# Tuning a nanobody against a bacterial sulfur carrier

The target is the sulfur carrier subunit of a bacterial molybdopterin synthase: MPRVHIPAPARDLTGGEVELEVEATSVRRLIGALDERFPGFADRVLEDGELKPGLRVAVDGHVSAMGLLAQLEPDSQVHFLLAIGGG

The starting binder is a nanobody of 116 residues: QVQLVESGGGLVQPGGRLRLSCAASGFTGRPGVMQWYRQSPGTERELVAAINASGRITDYGDSVKGRFTISRDNAKTTVYLEMNSLKPEDTATYYCSADWKGKDYWGRGTQVTVSS

Backbone model:
Amino acid sequence: MPRVHIPAPARDLTGGEVELEVEATSVRRLIGALDERFPGFADRVLEDGELKPGLRVAVDGHVSAMGLLAQLEPDSQVHFLLAIGGG
Amino acid sequence: QVQLVESGGGLVQPGGRLRLSCAASGFTGRPGVMQWYRQSPGTERELVAAINASGRITDYGDSVKGRFTISRDNAKTTVYLEMNSLKPEDTATYYCSADWKGKDYWGRGTQVTVSS
């Protein structure tokens, strides 16, 4: 299963868990699976159908140019990154 | 209520072109990723094309790269599929989908038939 590091703005929803295994084939579906398990998760990371301004997603240590479209493998490591001053 | 309605399908000769449209309504904001899938009888649905909310990032199935173009008009909440150089193997029912907070919503499909 892909392993996701929960961003700070959403850690209250996951009960203090900072890292979870979640079955998903893409970043957008990862967010959907997390939102189903933890209601409100999608609202913490999405705005107007995209990642919130200043939030980026990295897969296996590389920020993905595909964003929500990025595909995931069973051993993928996913991080949501906050950028100070980023739009 | 959420509704997606595909149109523009039909019968076309090999080498021809078609433009599919999918009008979405009932969302309380901008849908996220929108996609086109297709399915022939006896097969699973396959991804044809995807486009992100802003329209700036796209992806395509290998069998359609260079022939199909996805685009969207957010003022109309509509996604398009421009299909060129059509082949008999493109014959399928084409379905539109829209992502809303990680949940997929689907249209009823439109038939595309490529035959001599």

The site on the target takes in helical residues, including Arg28, Arg29, Asp35, Ala42 and Asp43, and loop residues, including Asp48, Gly49, Glu50, Met66, Leu68 and Leu69. The nanobody approaches with its three binding loops, CDR1, CDR2 and CDR3, and part of its framework. Numbering runs sequentially along each chain and follows no antibody scheme.

All structures and outcomes here are computed predictions, unconfirmed by experiment. Mutations are always in the binder, and each variant is built on and compared with the reference, meaning the best design so far.

## CDR3 and the target's arginines

The binder's Asp104, in CDR3, forms salt bridges with the target's Arg28 and Arg29. For predicted binding, is the Asp104Phe variant an upgrade or a downgrade?

A large downgrade, with no reliable placement on the target. Phenylalanine has no charge to offer the arginines, so the loss of both salt bridges is the likely cause.

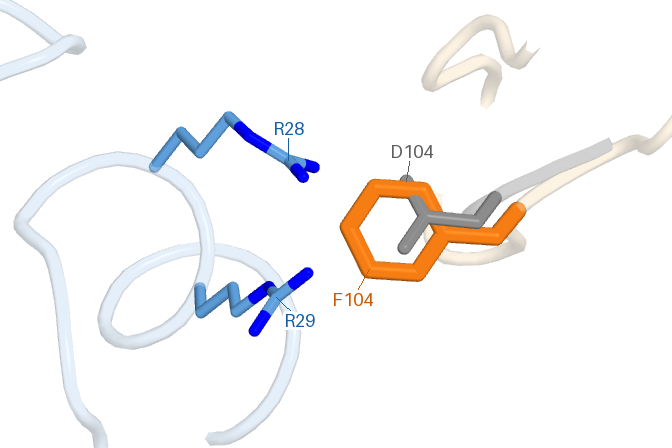
Asp104Phe is laid onto the reference pose near the target's Arg28 and Arg29, with the old side chain gray, the new one orange and target residues blue. The close-ups each come from a single predicted structure, whose polar contacts are dashed; the description keeps to bonds found in a majority of the models.

Nearby in CDR3, Asp99 also makes a salt bridge with the target's Arg28. In which direction does Asp99Arg push predicted binding?

Steeply downward, and the complex has no dependable pose. Reversing the charge sets one arginine against another, probably turning attraction into repulsion.

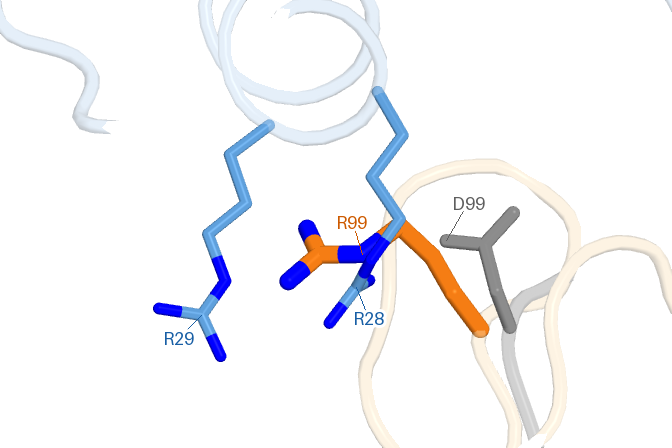
Asp99Arg is overlaid on the reference pose beside the target's Arg28 and Arg29.

## CDR1 and CDR2 across the site

Gly32 in the binder's CDR1 grazes the target's Gly49, while Asp59 in CDR2 rests against the target's Met66. Would dropping the variant with Gly32Tyr and Asp59Asn from the panel mean missing a better predicted binder?

No, its predicted binding is far worse, and its placement is uncertain. A tyrosine may not fit where glycine sat, or the lost charge may matter; the pair does not separate these possibilities.

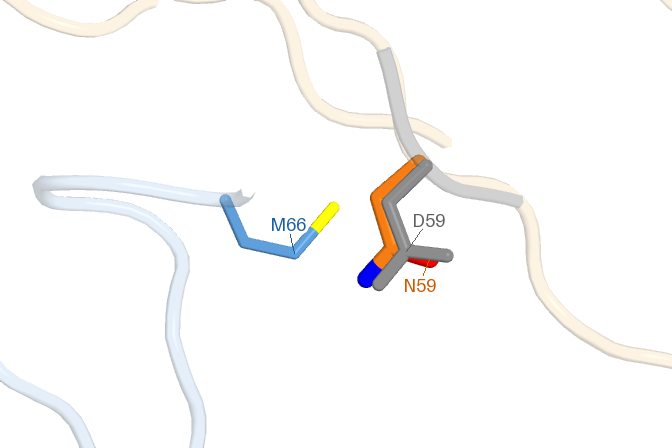
Asp59Asn is superimposed on the reference pose next to the target's Met66.

Arg30 in CDR1 lies against the target's Asp48, hydrogen bonds to its backbone and forms salt bridges with both Asp48 and Glu50. Asn52 in CDR2 only brushes the target's Glu50 and Leu69. True or false: Arg30Ile with Asn52Ser changes predicted binding very little.

False; it deteriorates sharply, and no convincing pose emerges. Isoleucine cannot replace arginine's charge or side-chain hydrogen bonds, which makes it a suspect, although the serine may contribute.

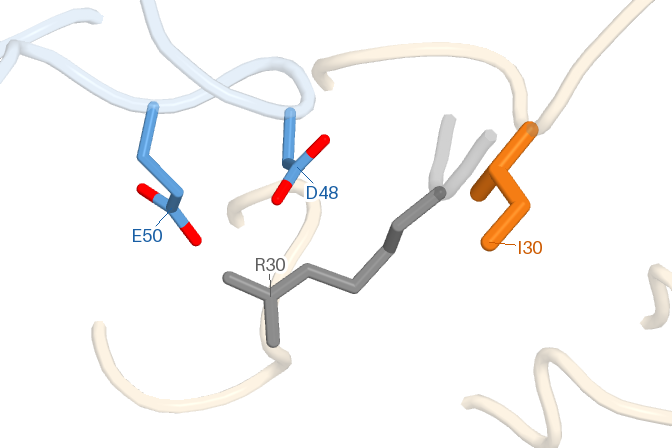
Arg30Ile is shown with the target's Asp48 and Glu50.

Asp59Gly removes the CDR2 side chain that leans on the target's Met66. Is this variant predicted to hold onto the target as well as before?

No, it is expected to hold on less well. Gly59 merely skims the target's Met66 and Leu69, and a new contact between the binder's Val33 and the target's Leu68 does not make up the difference. Lost packing or a more flexible backbone could explain the decline.

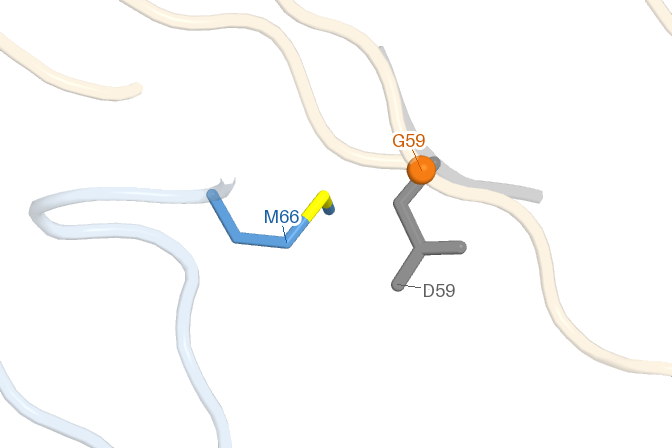
Asp59Gly appears beside the target's Met66.

The binder's Gln35, at the end of CDR1, hydrogen bonds to the target's Arg28. Is Gln35Trp a predicted upgrade or downgrade?

A severe downgrade, leaving the binding arrangement unresolved. Tryptophan lacks the amide oxygen that can accept a hydrogen bond from arginine, and its large ring probably crowds this part of the interface.

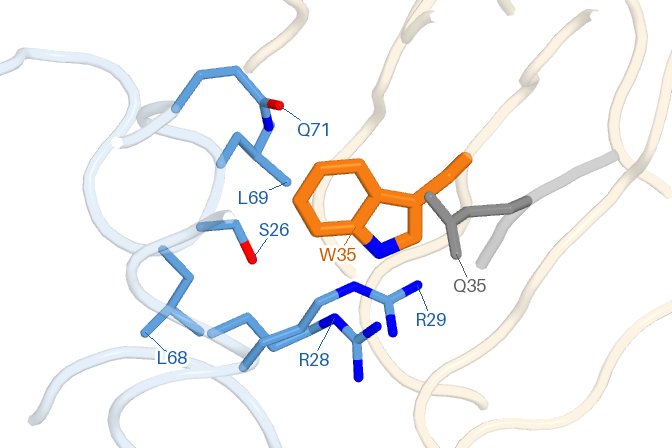
Gln35Trp is drawn among target residues including Arg28, Arg29, Leu68 and Leu69.

Arg30Asn alters the CDR1 residue that pairs with the target's Asp48 and Glu50, and Thr58Tyr alters a CDR2 residue in faint contact with the target's Met66 and Leu69. Which way do they together push predicted binding?

Far downward, without a trustworthy pose. Asparagine is short and neutral, and tyrosine is much bulkier than threonine, so either could be responsible.

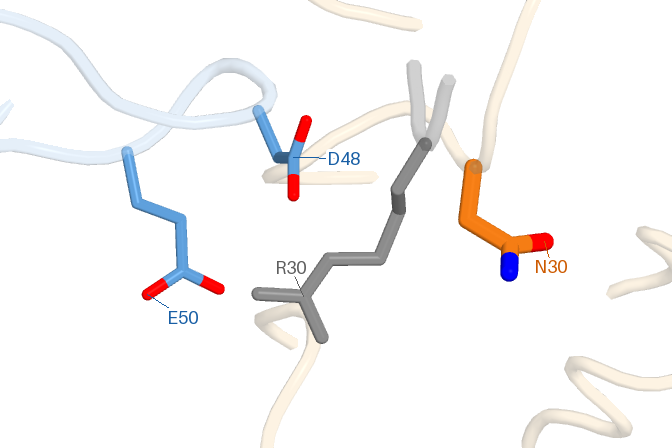
Arg30Asn is pictured near the target's Asp48 and Glu50.

Asn52Thr changes the CDR2 residue that lightly touches the target's Glu50 and Leu69. Would leaving it out mean missing a better predicted binder?

Yes, it is predicted to bind better, and it becomes the reference. Thr52 packs against the target's Leu69, and the binder's Ala50 now does so too. Threonine's methyl group plausibly suits a leucine surface better than asparagine's polar amide.

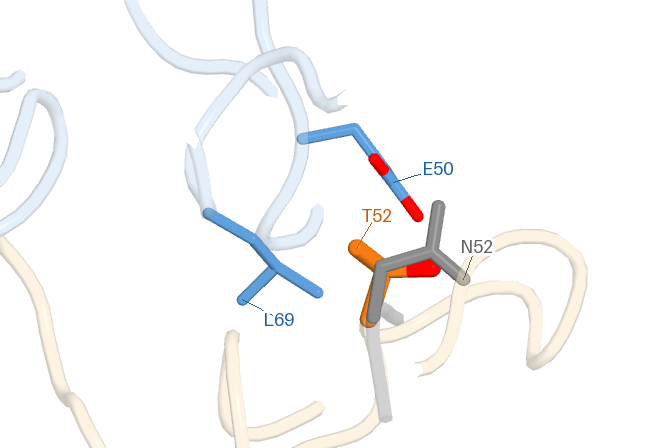
Asn52Thr is shown with the target's Glu50 and Leu69.

In this reference, the binder's Arg30 has its salt bridge, backbone hydrogen bond and packing all with the target's Asp48. True or false: Arg30Asn alone changes predicted binding very little.

False; it falls a long way, and the nanobody has no clear position on the target. This mutation therefore needs no help from Thr58Tyr to do harm. Asparagine can hydrogen bond, but it seems to lack the reach and charge that Asp48 calls for.

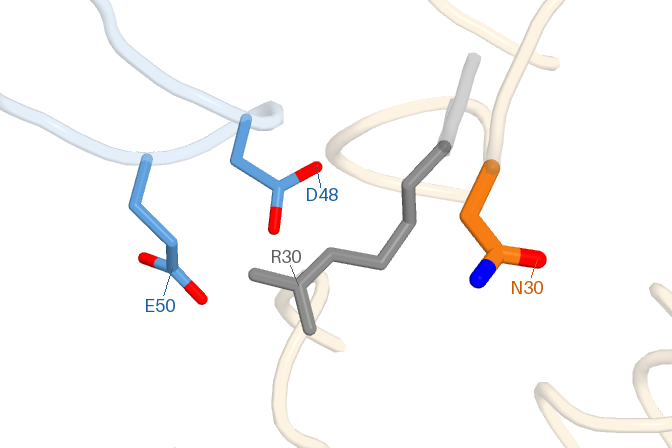
Arg30Asn is laid onto the reference pose by the target's Asp48 and Glu50.

## The CDR3 tip and the CDR1 surface

Neither Trp100 nor Lys103 in CDR3 keeps a steady contact with the target. With Trp100Arg and Lys103Arg together, is the nanobody expected to hold on as well as before?

Yes, and even better in the prediction, so both mutations pass into the reference. Neither arginine makes a lasting target contact, so the contacts do not explain the gain, and neither mutation can be credited alone.

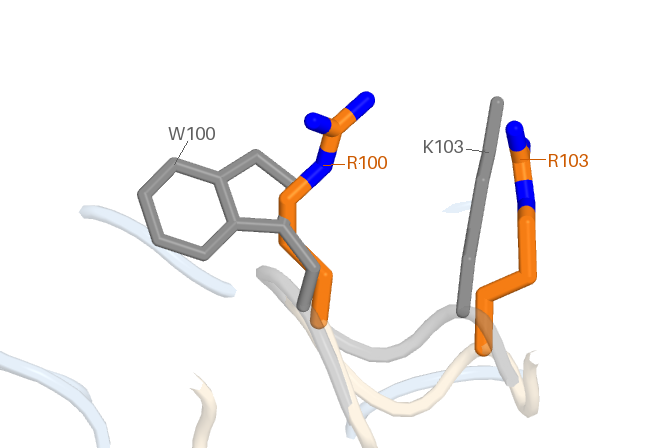
Trp100Arg and Lys103Arg are shown with no target residue close enough to draw.

Val33 in CDR1 sits against the target's Arg28, Leu68 and Leu69. For predicted binding, is Val33Pro an upgrade or a downgrade?

An upgrade, and this variant is the new reference. Pro33 keeps the same three partners, while the binder's framework residue Tyr37 gains a hydrogen bond to the target's Arg28. Proline's compact ring may steady the loop while preserving its nonpolar contact.

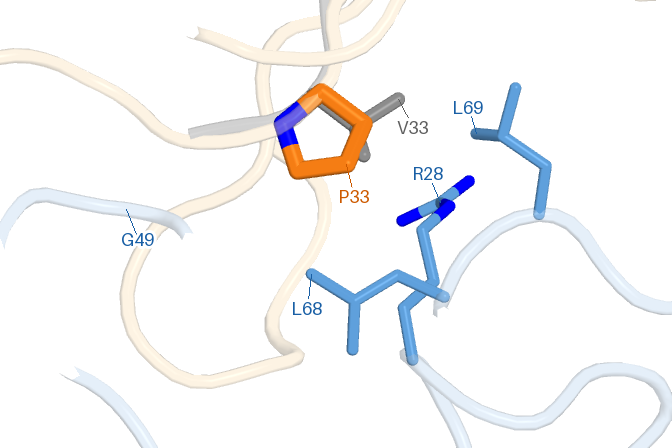
Val33Pro is drawn with the target's Arg28, Gly49, Leu68 and Leu69.

Arg30Gln replaces the CDR1 partner of the target's Asp48, and Ser97Pro replaces a CDR3 residue that just reaches the target's Arg28. In which direction does this pair move predicted binding?

Strongly downward, with no settled pose. Glutamine cannot form the salt bridge, and proline might distort the base of CDR3, but their effects cannot be told apart here.

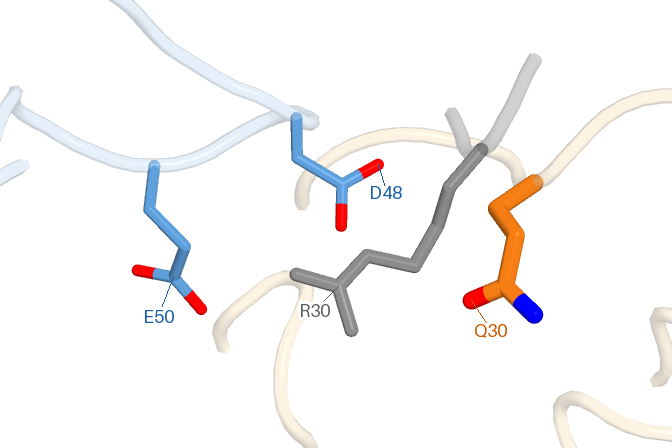
Arg30Gln is overlaid on the reference pose near the target's Asp48 and Glu50.

## CDR2 and CDR1 against the target's loops

Thr58 in CDR2 has only glancing contact with the target's Met66 and Leu69. Would discarding Thr58Phe mean missing a better predicted binder?

No, predicted binding declines greatly. Phe58 does pack against both residues, but the binder's Ile57 loses its contact with the target's Leu69. The ring appears to gain its place at a neighbor's expense, so a new hydrophobic contact need not be a net benefit.

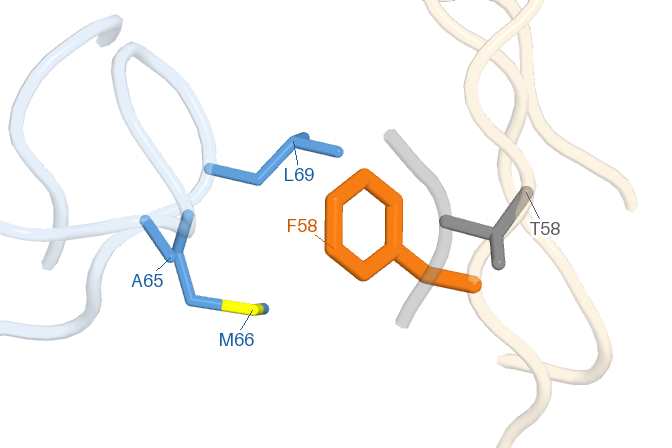
Thr58Phe appears with the target's Ala65, Met66 and Leu69.

Ala53 in CDR2 nestles against the target's Gly49 and Glu50, and its backbone hydrogen bonds to Glu50. The binder's Gly102, in CDR3, skims the target's Arg28, Arg29 and Gly32. True or false: Ala53Gln with Gly102Thr changes predicted binding very little.

False; it worsens drastically, and the pose becomes unreliable. Both mutations add bulk close to the target, so crowding at either position is plausible.

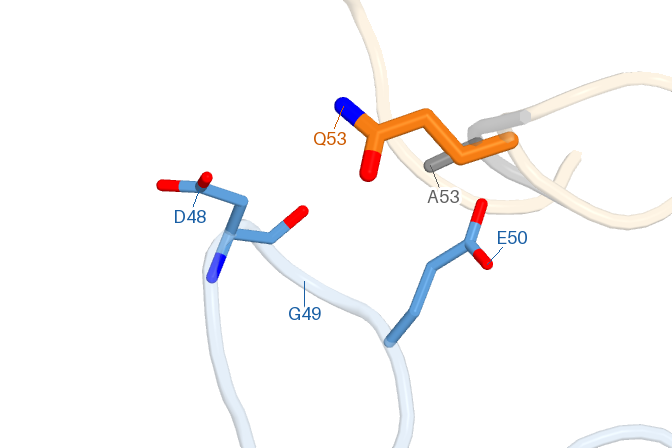
Ala53Gln is shown beside the target's Asp48, Gly49 and Glu50.

Arg30Leu puts a hydrophobic side chain where CDR1 has its salt bridge and hydrogen bond to the target's Asp48. Is this variant predicted to hold on as well as the reference?

No, it is expected to hold on far less well. Leu30 makes no stable contact with the target. Since leucine and asparagine each do poorly on their own, the position probably needs arginine's combination of length and positive charge.

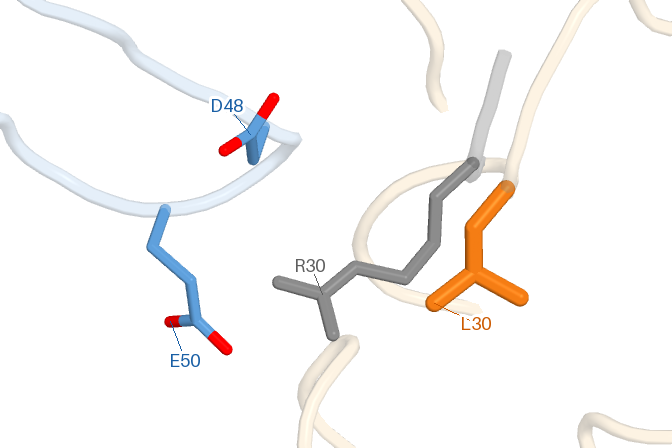
Arg30Leu is pictured with the target's Asp48 and Glu50.

Pro33 in CDR1 rests on the target's Arg28, Leu68 and Leu69. Is Pro33Ile a predicted upgrade or downgrade?

A large downgrade, even though Ile33 touches the same residues. The hydrogen bond from the target's Arg28 to the binder's Tyr37 disappears, and one to the binder's Gln35 returns. With both valine and isoleucine trailing proline, a compact, rigid residue seems to fit best, perhaps by letting Arg28 meet Tyr37.

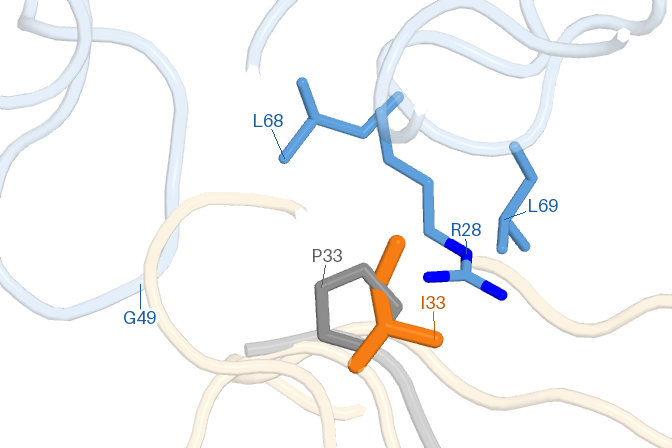
Pro33Ile is drawn among the target's Arg28, Gly49, Leu68 and Leu69.

Within CDR2, Ala53Tyr changes the residue lying against the target's Gly49 and Glu50, and Thr58Leu changes the one brushing the target's Met66 and Leu69. Where do they send predicted binding?

A long way down, with no credible pose. Added bulk is again a possible cause, though the pairing leaves open which position suffers from it.

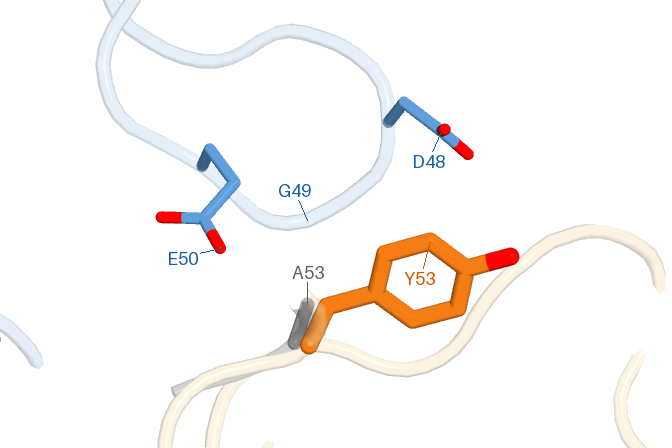
Ala53Tyr is superimposed on the reference pose by the target's Asp48, Gly49 and Glu50.

Thr58Val swaps a hydroxyl for a methyl at that same CDR2 position near the target's Met66 and Leu69. Would dropping it mean missing a better predicted binder?

No, it is predicted to bind about the same, and the reference keeps threonine. Val58 makes the same light contacts. Set beside the phenylalanine variant, this suggests that size and shape matter more here than the hydroxyl does.

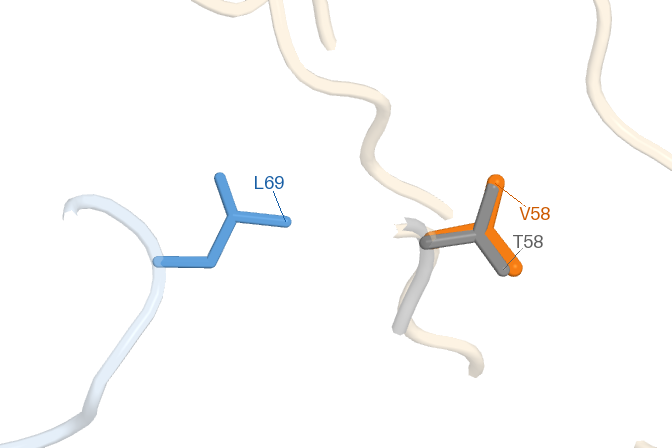
Thr58Val is shown next to the target's Leu69.

## CDR3 and the target's helical aspartates

Lys101 in CDR3 lies against the target's Ala42 and forms a salt bridge with its Asp43. True or false: Lys101Arg changes predicted binding very little.

True, and the reference keeps lysine. Arg101 preserves both contacts and adds a salt bridge to the target's Asp35, as does the binder's Arg103. These extra pairs bring no clear gain, perhaps because exposed charges are already well satisfied by water.

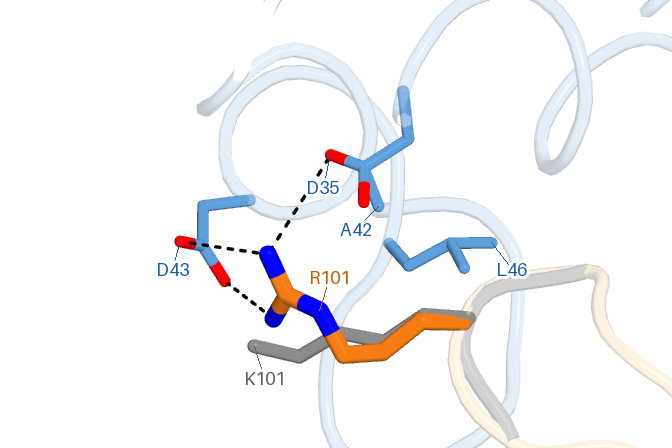
Lys101Arg is drawn with the target's Asp35, Ala42, Asp43 and Leu46.

## The whole interface

The best design carries Val33Pro, Asn52Thr, Trp100Arg and Lys103Arg. It has a confidently modelled interface and is predicted to bind far better than the starting nanobody.

Its sequence is: QVQLVESGGGLVQPGGRLRLSCAASGFTGRPGPMQWYRQSPGTERELVAAITASGRITDYGDSVKGRFTISRDNAKTTVYLEMNSLKPEDTATYYCSADRKGRDYWGRGTQVTVSS

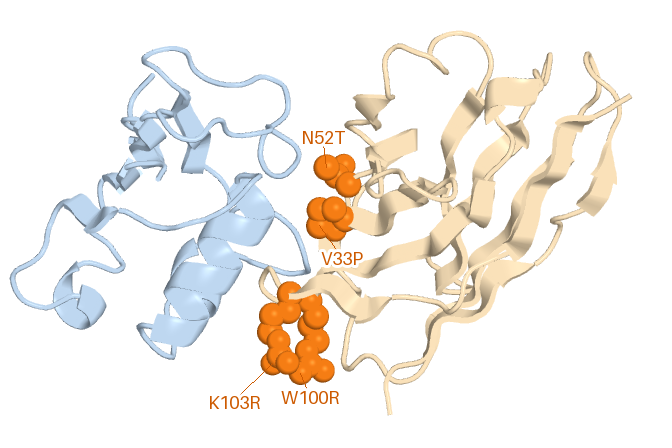
The final complex is shown with the target pale blue, the binder pale orange and the side chains that differ from the start as orange spheres.

The predictions favor a binder that matches this target's charges. Aspartates at binder positions 99 and 104 answer the target's Arg28 and Arg29, supported by hydrogen bonds from the binder's Tyr37. Arginine at binder position 30 engages the target's Asp48, and either lysine or arginine at 101 serves the target's Asp43. The paired arginines at 100 and 103 are also favored, for reasons the contacts do not reveal.

Around the target's Met66, Leu68 and Leu69, the predictions favor close packing by modest side chains: the binder's Pro33, Ala50, Thr52, Ile57 and Asp59, with threonine or valine at 58. The binder's Ala53 and Ser54 supply hydrogen bonds to the target's Glu50, the alanine through its backbone.

They disfavor a neutral residue at binder position 30, loss of the acid at 99 or 104, isoleucine at 33, glycine at 59, and large aromatic rings at 35 or 58. Enlarging position 53 also looks risky, although it is only tested alongside other mutations. Extra contacts alone do not ensure better predicted binding, which here seems to depend on complementary charges and side chains that fit without displacing their neighbors.